Researcher: The target is large ribosomal subunit protein uL18, from the Patescibacteria group.

Target sequence: MIHQVTIKQRRSKRVARIRAALVGSVRRPRLAIFRSHRSLYGQLIDDEKQITIGSVKTGGTNTASGSALGTSIIDLCRKKKIKQLIFDRGGYKYHGVIKQVADTVREGGIIV

Starting antibody Fv: VH: EVTLKESGPALVKPTQTLTLTCTFSGFSLATDNGSVGWIRQPPGKALEWLANILLTNLKFYNPSLKNRLTISKDTSKNQVVLTMTNMDPVDTATYYCARLRMGYFDVWGQGTMVTVSS VL: DIQMTQSPSSLSASVGDRVTITCLASEDFRKRLAWYQQKPGKAPKLLIYAADKLQSGVPSRFSGSGSGTDYTLTISSLQPEDFATYYCQQYFGFSSTFGGGTKVEIK

Modelled complex:
């Protein structure tokens, strides 16, 4: 029984390790992005403690709104002394507004 | 080709406020991704970072000097402005502006020497 | 507050020598470290960013290495135009610190 580790078991361990890479902490929170019809939202999440460290919102969903959200994220990180994040795209395409948020955050000196 | 040029007074009296301007050529603060920092160097001494202003208008200051520094930008003039209050002879230095990329400086101005004396 | 120790403060070398300059940090900079060259009366010039990435137009005899708290600038074969002062800069987070500088002089 011990001698027959299956390919499925190795894949399951690998998938768990990949998903564990999106586990935020107080020193490297997970940045989760949400997009509604009218707004962009960002949350900094400490998954280890199951705490939302902070959240930000901007009106609109265009590229300028992405830059504004990114700016608010940089400022929140400065206030909380957070220098690095795990970027969680939340199933959105990495293009346009979502990319603009990440690019803006990186220009603030935050490792993403 | 991007260039930066510092301008301001060569001589300042103690207690006065220094105002320095950084003017960009070949690069637009209004339309390009431009962040700017200020660095100074006392004669014969090491470089000292003063302040950064990001494209997004977020501002960061050297903690030891933050009460004395203000950085702003005027996109209509393609300029960044640094003010430093309560100047003292120890603030005598060459002042540089530089284009900021993610925290490092890839293009520097030539520098402007500021002497603080009575 | 982040401390940086750059060493040596000065060194003498001959053309063709391999020169090594170090920058030690009080904490892990995650490779957010740059190296600059400054000649007398001139502005600094960026050589290396992100610890080991060569800036466009910089000769390949310059290289950077290191991670964590230990970073090194190497000049593989010193040239006459390389006699200058070199600075490291940390840029991890929201503030920045320069090293004290290393003056490289002709022997």

Modeller: Every structure and effect on binding discussed here is a computed estimate, presumably a sensible one, and none is a measurement.

Researcher: Binder residues carry H: or L: for the heavy or light chain, each numbered sequentially, and target residues have no prefix. What does the first step, L:R30→Y with L:F92→D, do?

Modeller: The pair ranks worse than the start. It removes a positive charge from CDR-L1 and replaces an aromatic ring in CDR-L3 with an acid. Neither design is placed reliably on the target, so contacts cannot explain the result, and neither mutation can be blamed alone.

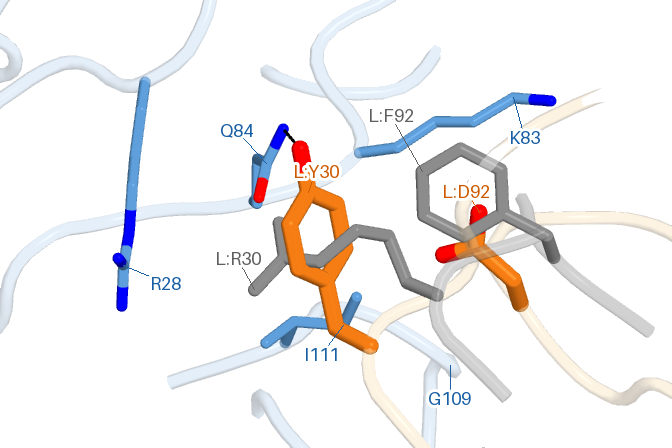
L:R30→Y and L:F92→D are shown with target K83, Q84 and I111, with old side chains in gray, new ones in orange and target residues in blue. Each close-up shows one of several predicted models, with close polar atoms joined by dashes; a bond that most other predictions lack is treated as absent in the text.

Researcher: What about L:F92→L by itself?

Modeller: It is predicted to be damaging. Leucine keeps the position hydrophobic, so the size or flatness of the ring may matter, although the binding geometry remains uncertain.

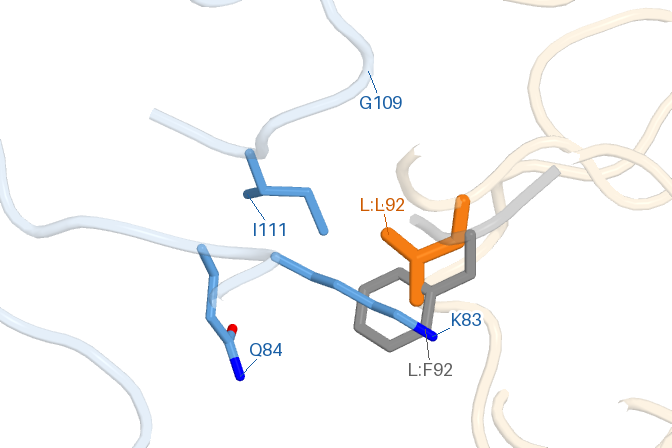
L:F92→L is shown with target K83, Q84, G109 and I111.

Researcher: And H:M102→Y together with L:F94→I?

Modeller: That variant is inferior to the start by the score. CDR-H3 gains an aromatic ring while CDR-L3 loses one. Their effects cannot be separated, and there are no dependable contacts to consult.

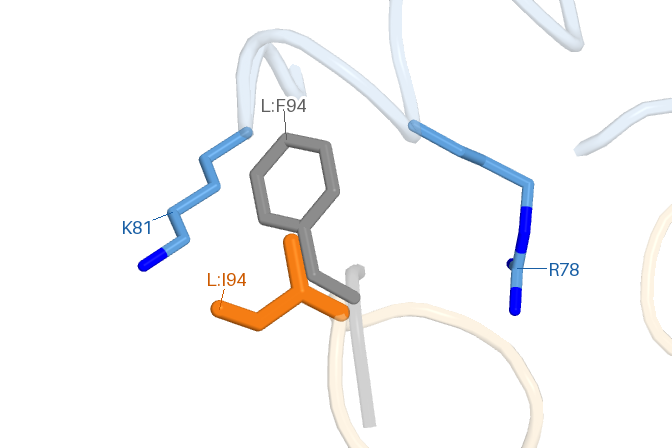
L:F94→I appears with target R78 and K81, with the old binder laid onto the new pose.

Researcher: How does L:F94→L fare alone?

Modeller: It ranks worse. The placement is still unsettled, but this single mutation suggests that a smaller aliphatic side chain does not stand in for phenylalanine here.

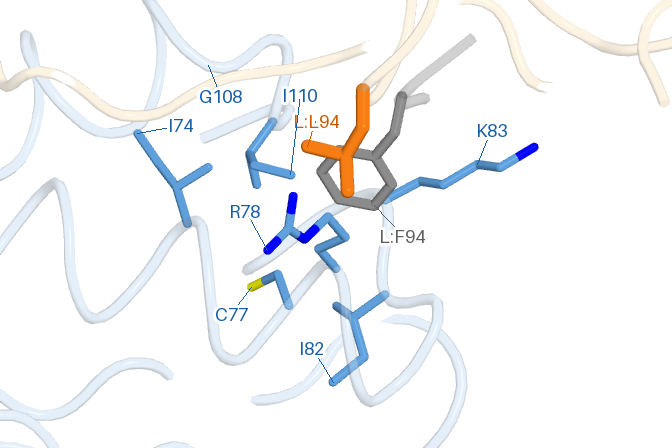
L:F94→L is drawn with target C77, R78, I82 and I110.

Researcher: What happens in CDR-H2 with H:L58→H?

Modeller: The mutation is predicted to be damaging. A polar ring replaces a hydrophobic side chain, which could cost nonpolar packing, though neither model is certain enough to show it.

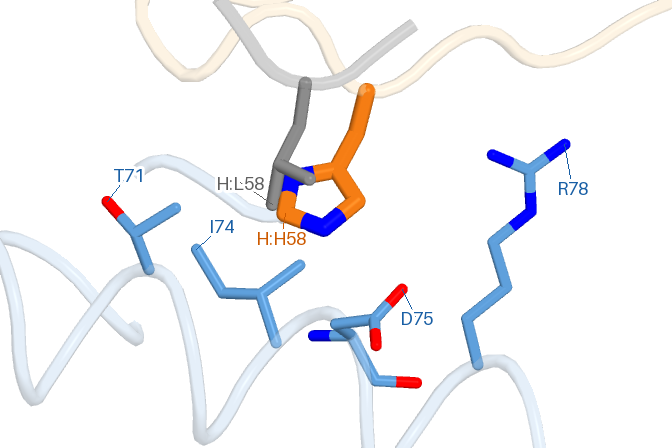
H:L58→H is shown with target T71, I74, D75 and R78.

Researcher: And H:M102→V in CDR-H3?

Modeller: Valine is inferior by the score. It is shorter than methionine and branches next to the backbone, so it may constrain the loop. No reliable contacts support that inference.

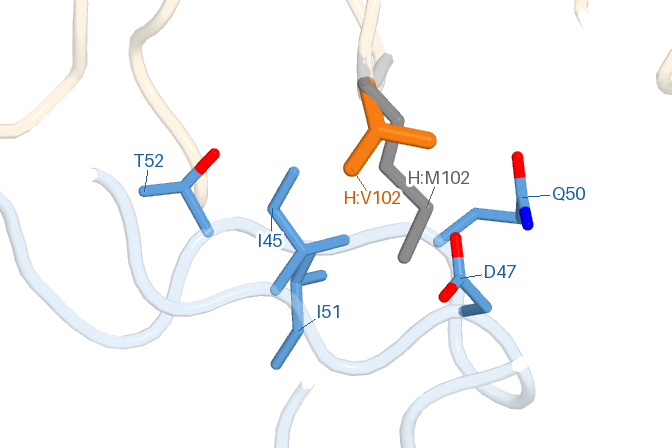
H:M102→V appears with target I45, D47 and Q50, with the old binder superimposed on the new pose.

Researcher: What does H:L54→Q do?

Modeller: It ranks worse, so the start remains the best design so far. Glutamine puts a polar amide at a hydrophobic CDR-H2 position, but where the binder sits is too doubtful for a structural explanation.

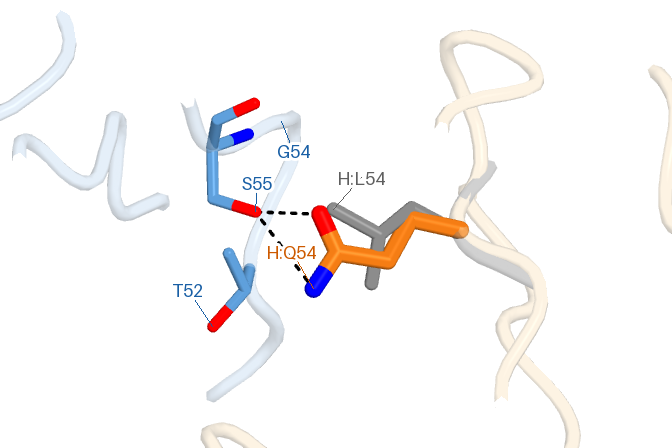
H:L54→Q appears with target T52, G54 and S55, with the old binder laid onto the new pose.

Researcher: And at the neighbouring position, H:L55→F?

Modeller: This ranks far better and becomes the best design so far. The binder now has a well-defined placement, with H:F55 lying against T104 and E107 on a target helix. The broad ring plausibly covers the threonine methyl group and the glutamate's carbon stem better than leucine can, although the leucine's own contacts are unknown.

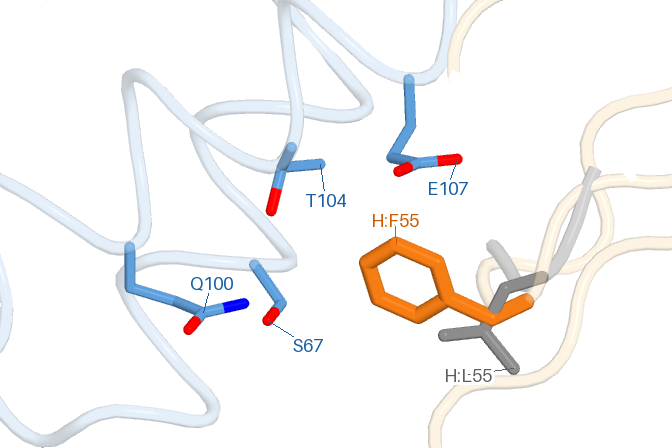
H:L55→F is shown with target S67, Q100, T104 and E107.

Researcher: With H:F55 carried forward, what comes of H:L58→Y plus L:R32→L?

Modeller: The modelled interface deteriorates, and the pair is dropped. H:L58 rests against target T71 and I74. Tyrosine keeps those contacts and adds packing and hydrogen bonds with D75 and R78. In CDR-L1, either side chain at L:32 touches target I111. Elsewhere, H:F60 gains contact with I74 and G108, while H:M102 loses its packing against E107. These mostly added contacts do not explain the decline, and either mutation could be responsible.

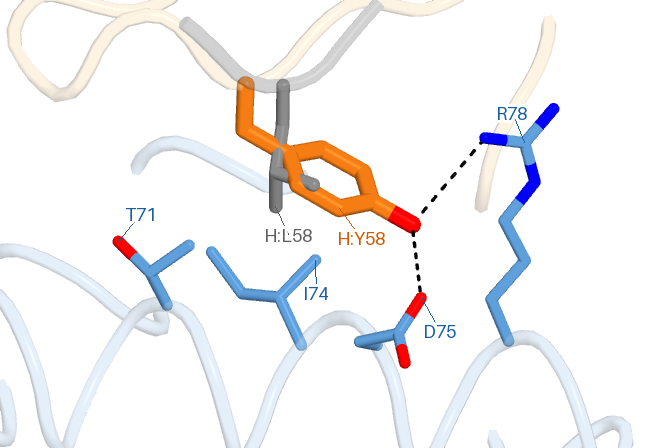
H:L58→Y is drawn with target T71, I74, D75 and R78.

Researcher: What about H:T56→S with L:F94→E?

Modeller: Together they rank far worse. Beforehand, H:T56 in CDR-H2 touches and hydrogen-bonds to target T71, and L:F94 nestles among C77, R78, I82 and I110. Afterwards, the complex is no longer predicted with confidence. A carboxylate would seem ill suited to that largely nonpolar patch, but this step does not isolate it.

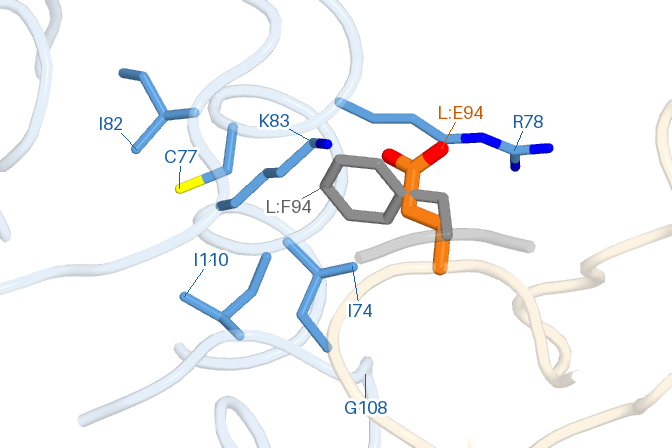
L:F94→E is shown with target C77, R78, I82 and I110.

Researcher: Then what does H:T56→S do on its own?

Modeller: It is predicted to be severely damaging. Serine still touches target T71, but the hydrogen bond disappears even though the hydroxyl remains. Threonine's methyl group may help hold that hydroxyl in position. Since this mutation suffices for a large drop, the previous step says little about glutamate at L:94.

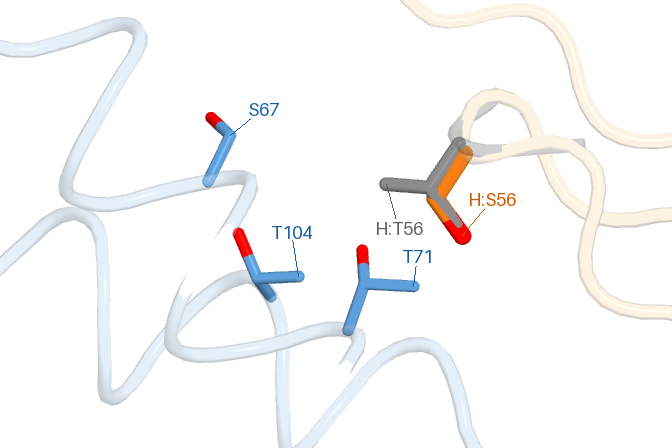
H:T56→S is shown with target S67, T71 and T104.

Researcher: How about H:F60→E, also in CDR-H2?

Modeller: The modelled interface deteriorates sharply. The phenylalanine lies against target R78, whereas the glutamate variant has no trustworthy placement. An acid might look like a natural partner for arginine, but arginine also offers a flat head and a long carbon stem, which a ring probably suits better here.

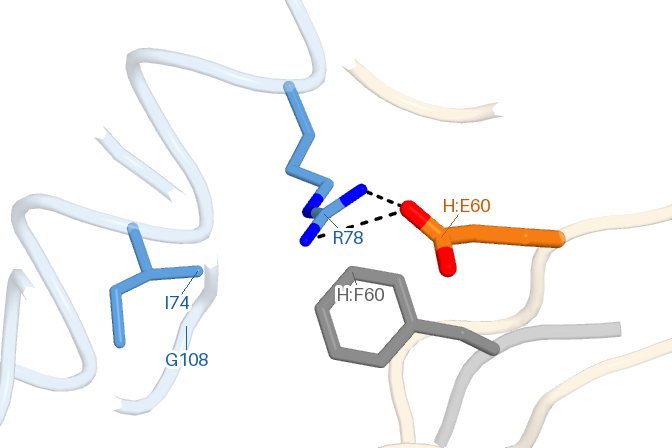
H:F60→E is drawn with target I74, R78 and G108.

Researcher: And L:R30→D?

Modeller: It is far inferior by the score. The arginine hydrogen-bonds to target Q84 and leans on I111, and with aspartate the binding geometry becomes uncertain. Aspartate may be too short to reach I111, or its negative charge may be unwelcome.

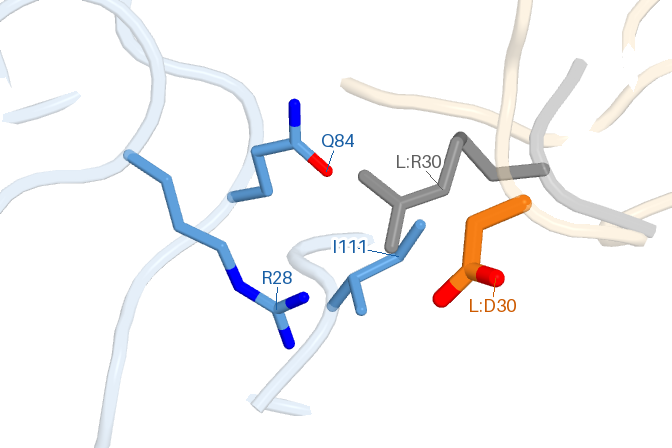
L:R30→D is shown with target R28, Q84 and I111.

Researcher: What about H:F55→S with L:F94→W?

Modeller: The pair is predicted to be severely damaging, and no dependable placement remains. Serine removes the ring that covers target T104 and E107, while tryptophan enlarges the one among C77, R78, I82 and I110. Lost packing, crowding or both could account for it.

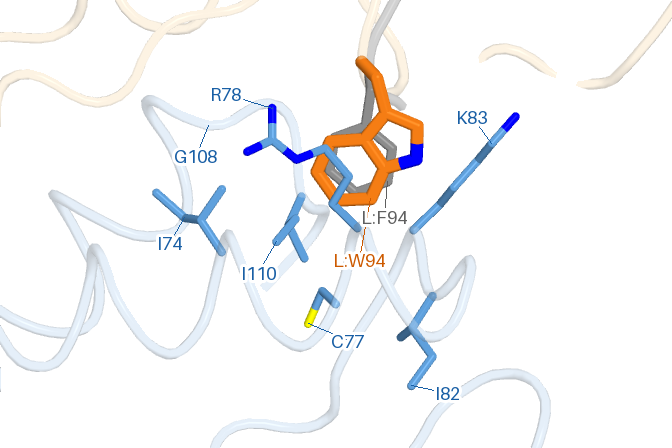
L:F94→W is shown with target C77, R78, I82 and I110.

Researcher: What follows from L:G93→L in CDR-L3?

Modeller: That ranks far worse, so the glycine stays. It only grazes target K83, G108 and G109, yet the leucine variant cannot be positioned reliably. Light contact need not mean spare room: glycine may allow a close approach or a loop shape that a bulky side chain prevents.

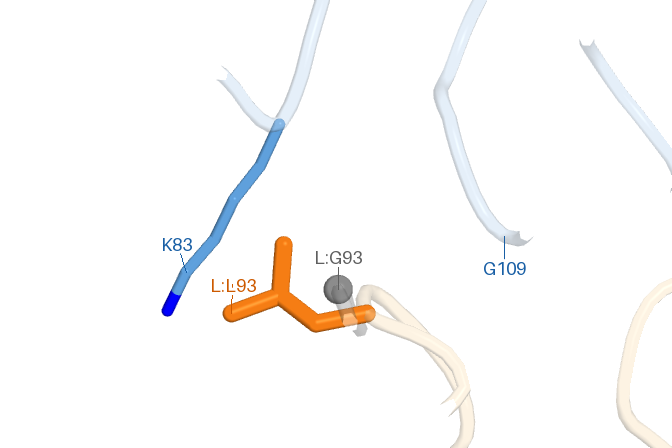
L:G93→L appears with target K83 and G109, with the variant laid onto the earlier design's pose.

Researcher: What does L:R30→Y do by itself?

Modeller: It is predicted to be advantageous and is carried forward. The hydrogen bond to target Q84 goes, but tyrosine lies against both Q84 and I111, and L:F94 gains contact with K83. Together with the aspartate result, this suggests that covering the surface matters more than that bond. The same mutation ranks worse in the first step, but there it comes with L:F92→D and without H:F55.

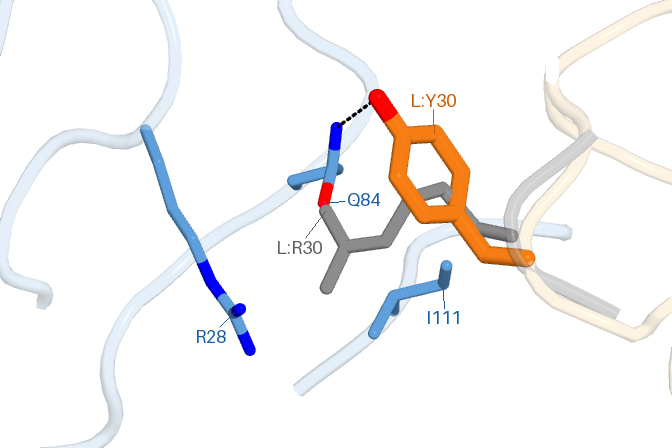
L:R30→Y is drawn with target R28, Q84 and I111.

Researcher: On that background, how does H:L58→V fare?

Modeller: It is predicted to be tolerated, ranking about the same, so leucine stays. Valine keeps contact with target T71 but no longer reaches I74. H:F60 gains contact with G108, and H:T56 stops packing against T71. These shifts may offset one another.

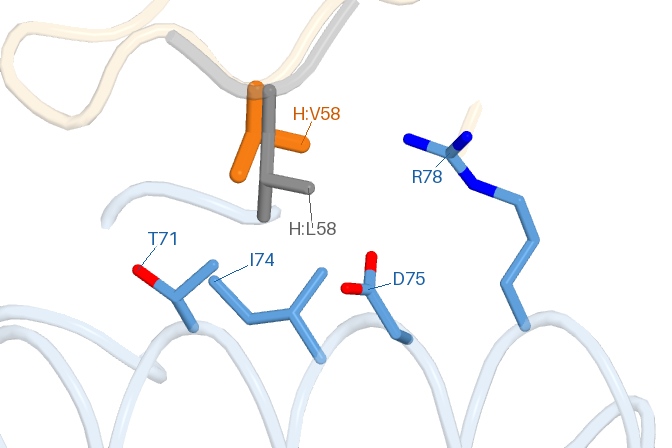
H:L58→V is shown with target T71, I74, D75 and R78.

Researcher: And H:L100→A with H:M102→E, both in CDR-H3?

Modeller: The modelled interface improves, and both are kept. H:100 only brushes target E107 either way. Like methionine, H:E102 lies against R106 and has a backbone hydrogen bond with E107. The gains appear elsewhere: H:N33 hydrogen-bonds to Q100, H:S35 gains a backbone hydrogen bond with E107, and H:F60 touches G108. Alanine may let the loops settle closer, and glutamate may complement the charge of R106, but neither can take the credit alone.

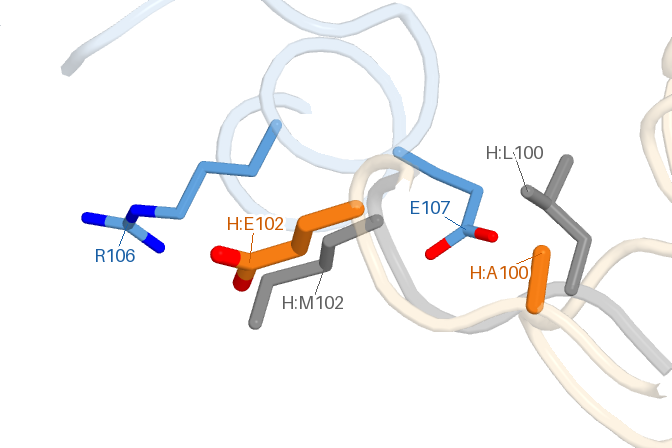
H:L100→A and H:M102→E are shown with target R106 and E107.

Researcher: Which design is best overall?

Modeller: The one with H:L55→F, H:L100→A, H:M102→E and L:R30→Y. It ranks far better than the start, and its interface is predicted with confidence.

Its sequence is: VH: EVTLKESGPALVKPTQTLTLTCTFSGFSLATDNGSVGWIRQPPGKALEWLANILFTNLKFYNPSLKNRLTISKDTSKNQVVLTMTNMDPVDTATYYCARAREGYFDVWGQGTMVTVSS VL: DIQMTQSPSSLSASVGDRVTITCLASEDFYKRLAWYQQKPGKAPKLLIYAADKLQSGVPSRFSGSGSGTDYTLTISSLQPEDFATYYCQQYFGFSSTFGGGTKVEIK

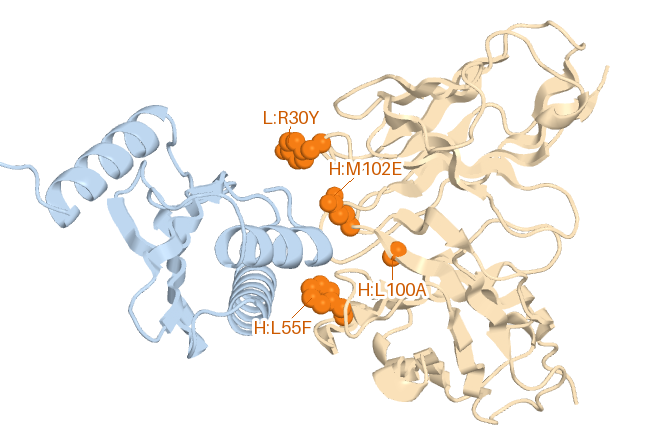
The whole final complex is shown with the target in pale blue, the binder in pale orange and side chains that differ from the start as orange spheres.

Researcher: So what does this target want from a binder?

Modeller: The predictions favor aromatic rings over its helices and adjoining loops. The clearest case is H:F55 against T104 and E107. H:F60 covers R78 and G108, L:F94 sits among C77, R78, I82, K83 and I110, and L:Y30 and L:F92 share Q84 and I111. Aliphatic support comes from H:L54 against E107 and from leucine or valine at H:58 against T71.

Hydrogen bonds complete the modelled interface: H:N33 with Q100, H:S35 with E107, and backbone bonds linking H:K59 with R78, H:E102 with E107 and L:G93 with G109. The predictions favor H:A100 and H:E102 as a pair. They also favor threonine at H:56, although its bond to T71 is not among the final contacts.

They argue against acids at H:60 or L:30, bulk at L:93, leucine in place of the CDR-L3 rings, and the polar replacements tried at H:54 and H:58. The last two lessons are less secure, since they come from designs whose placement is uncertain.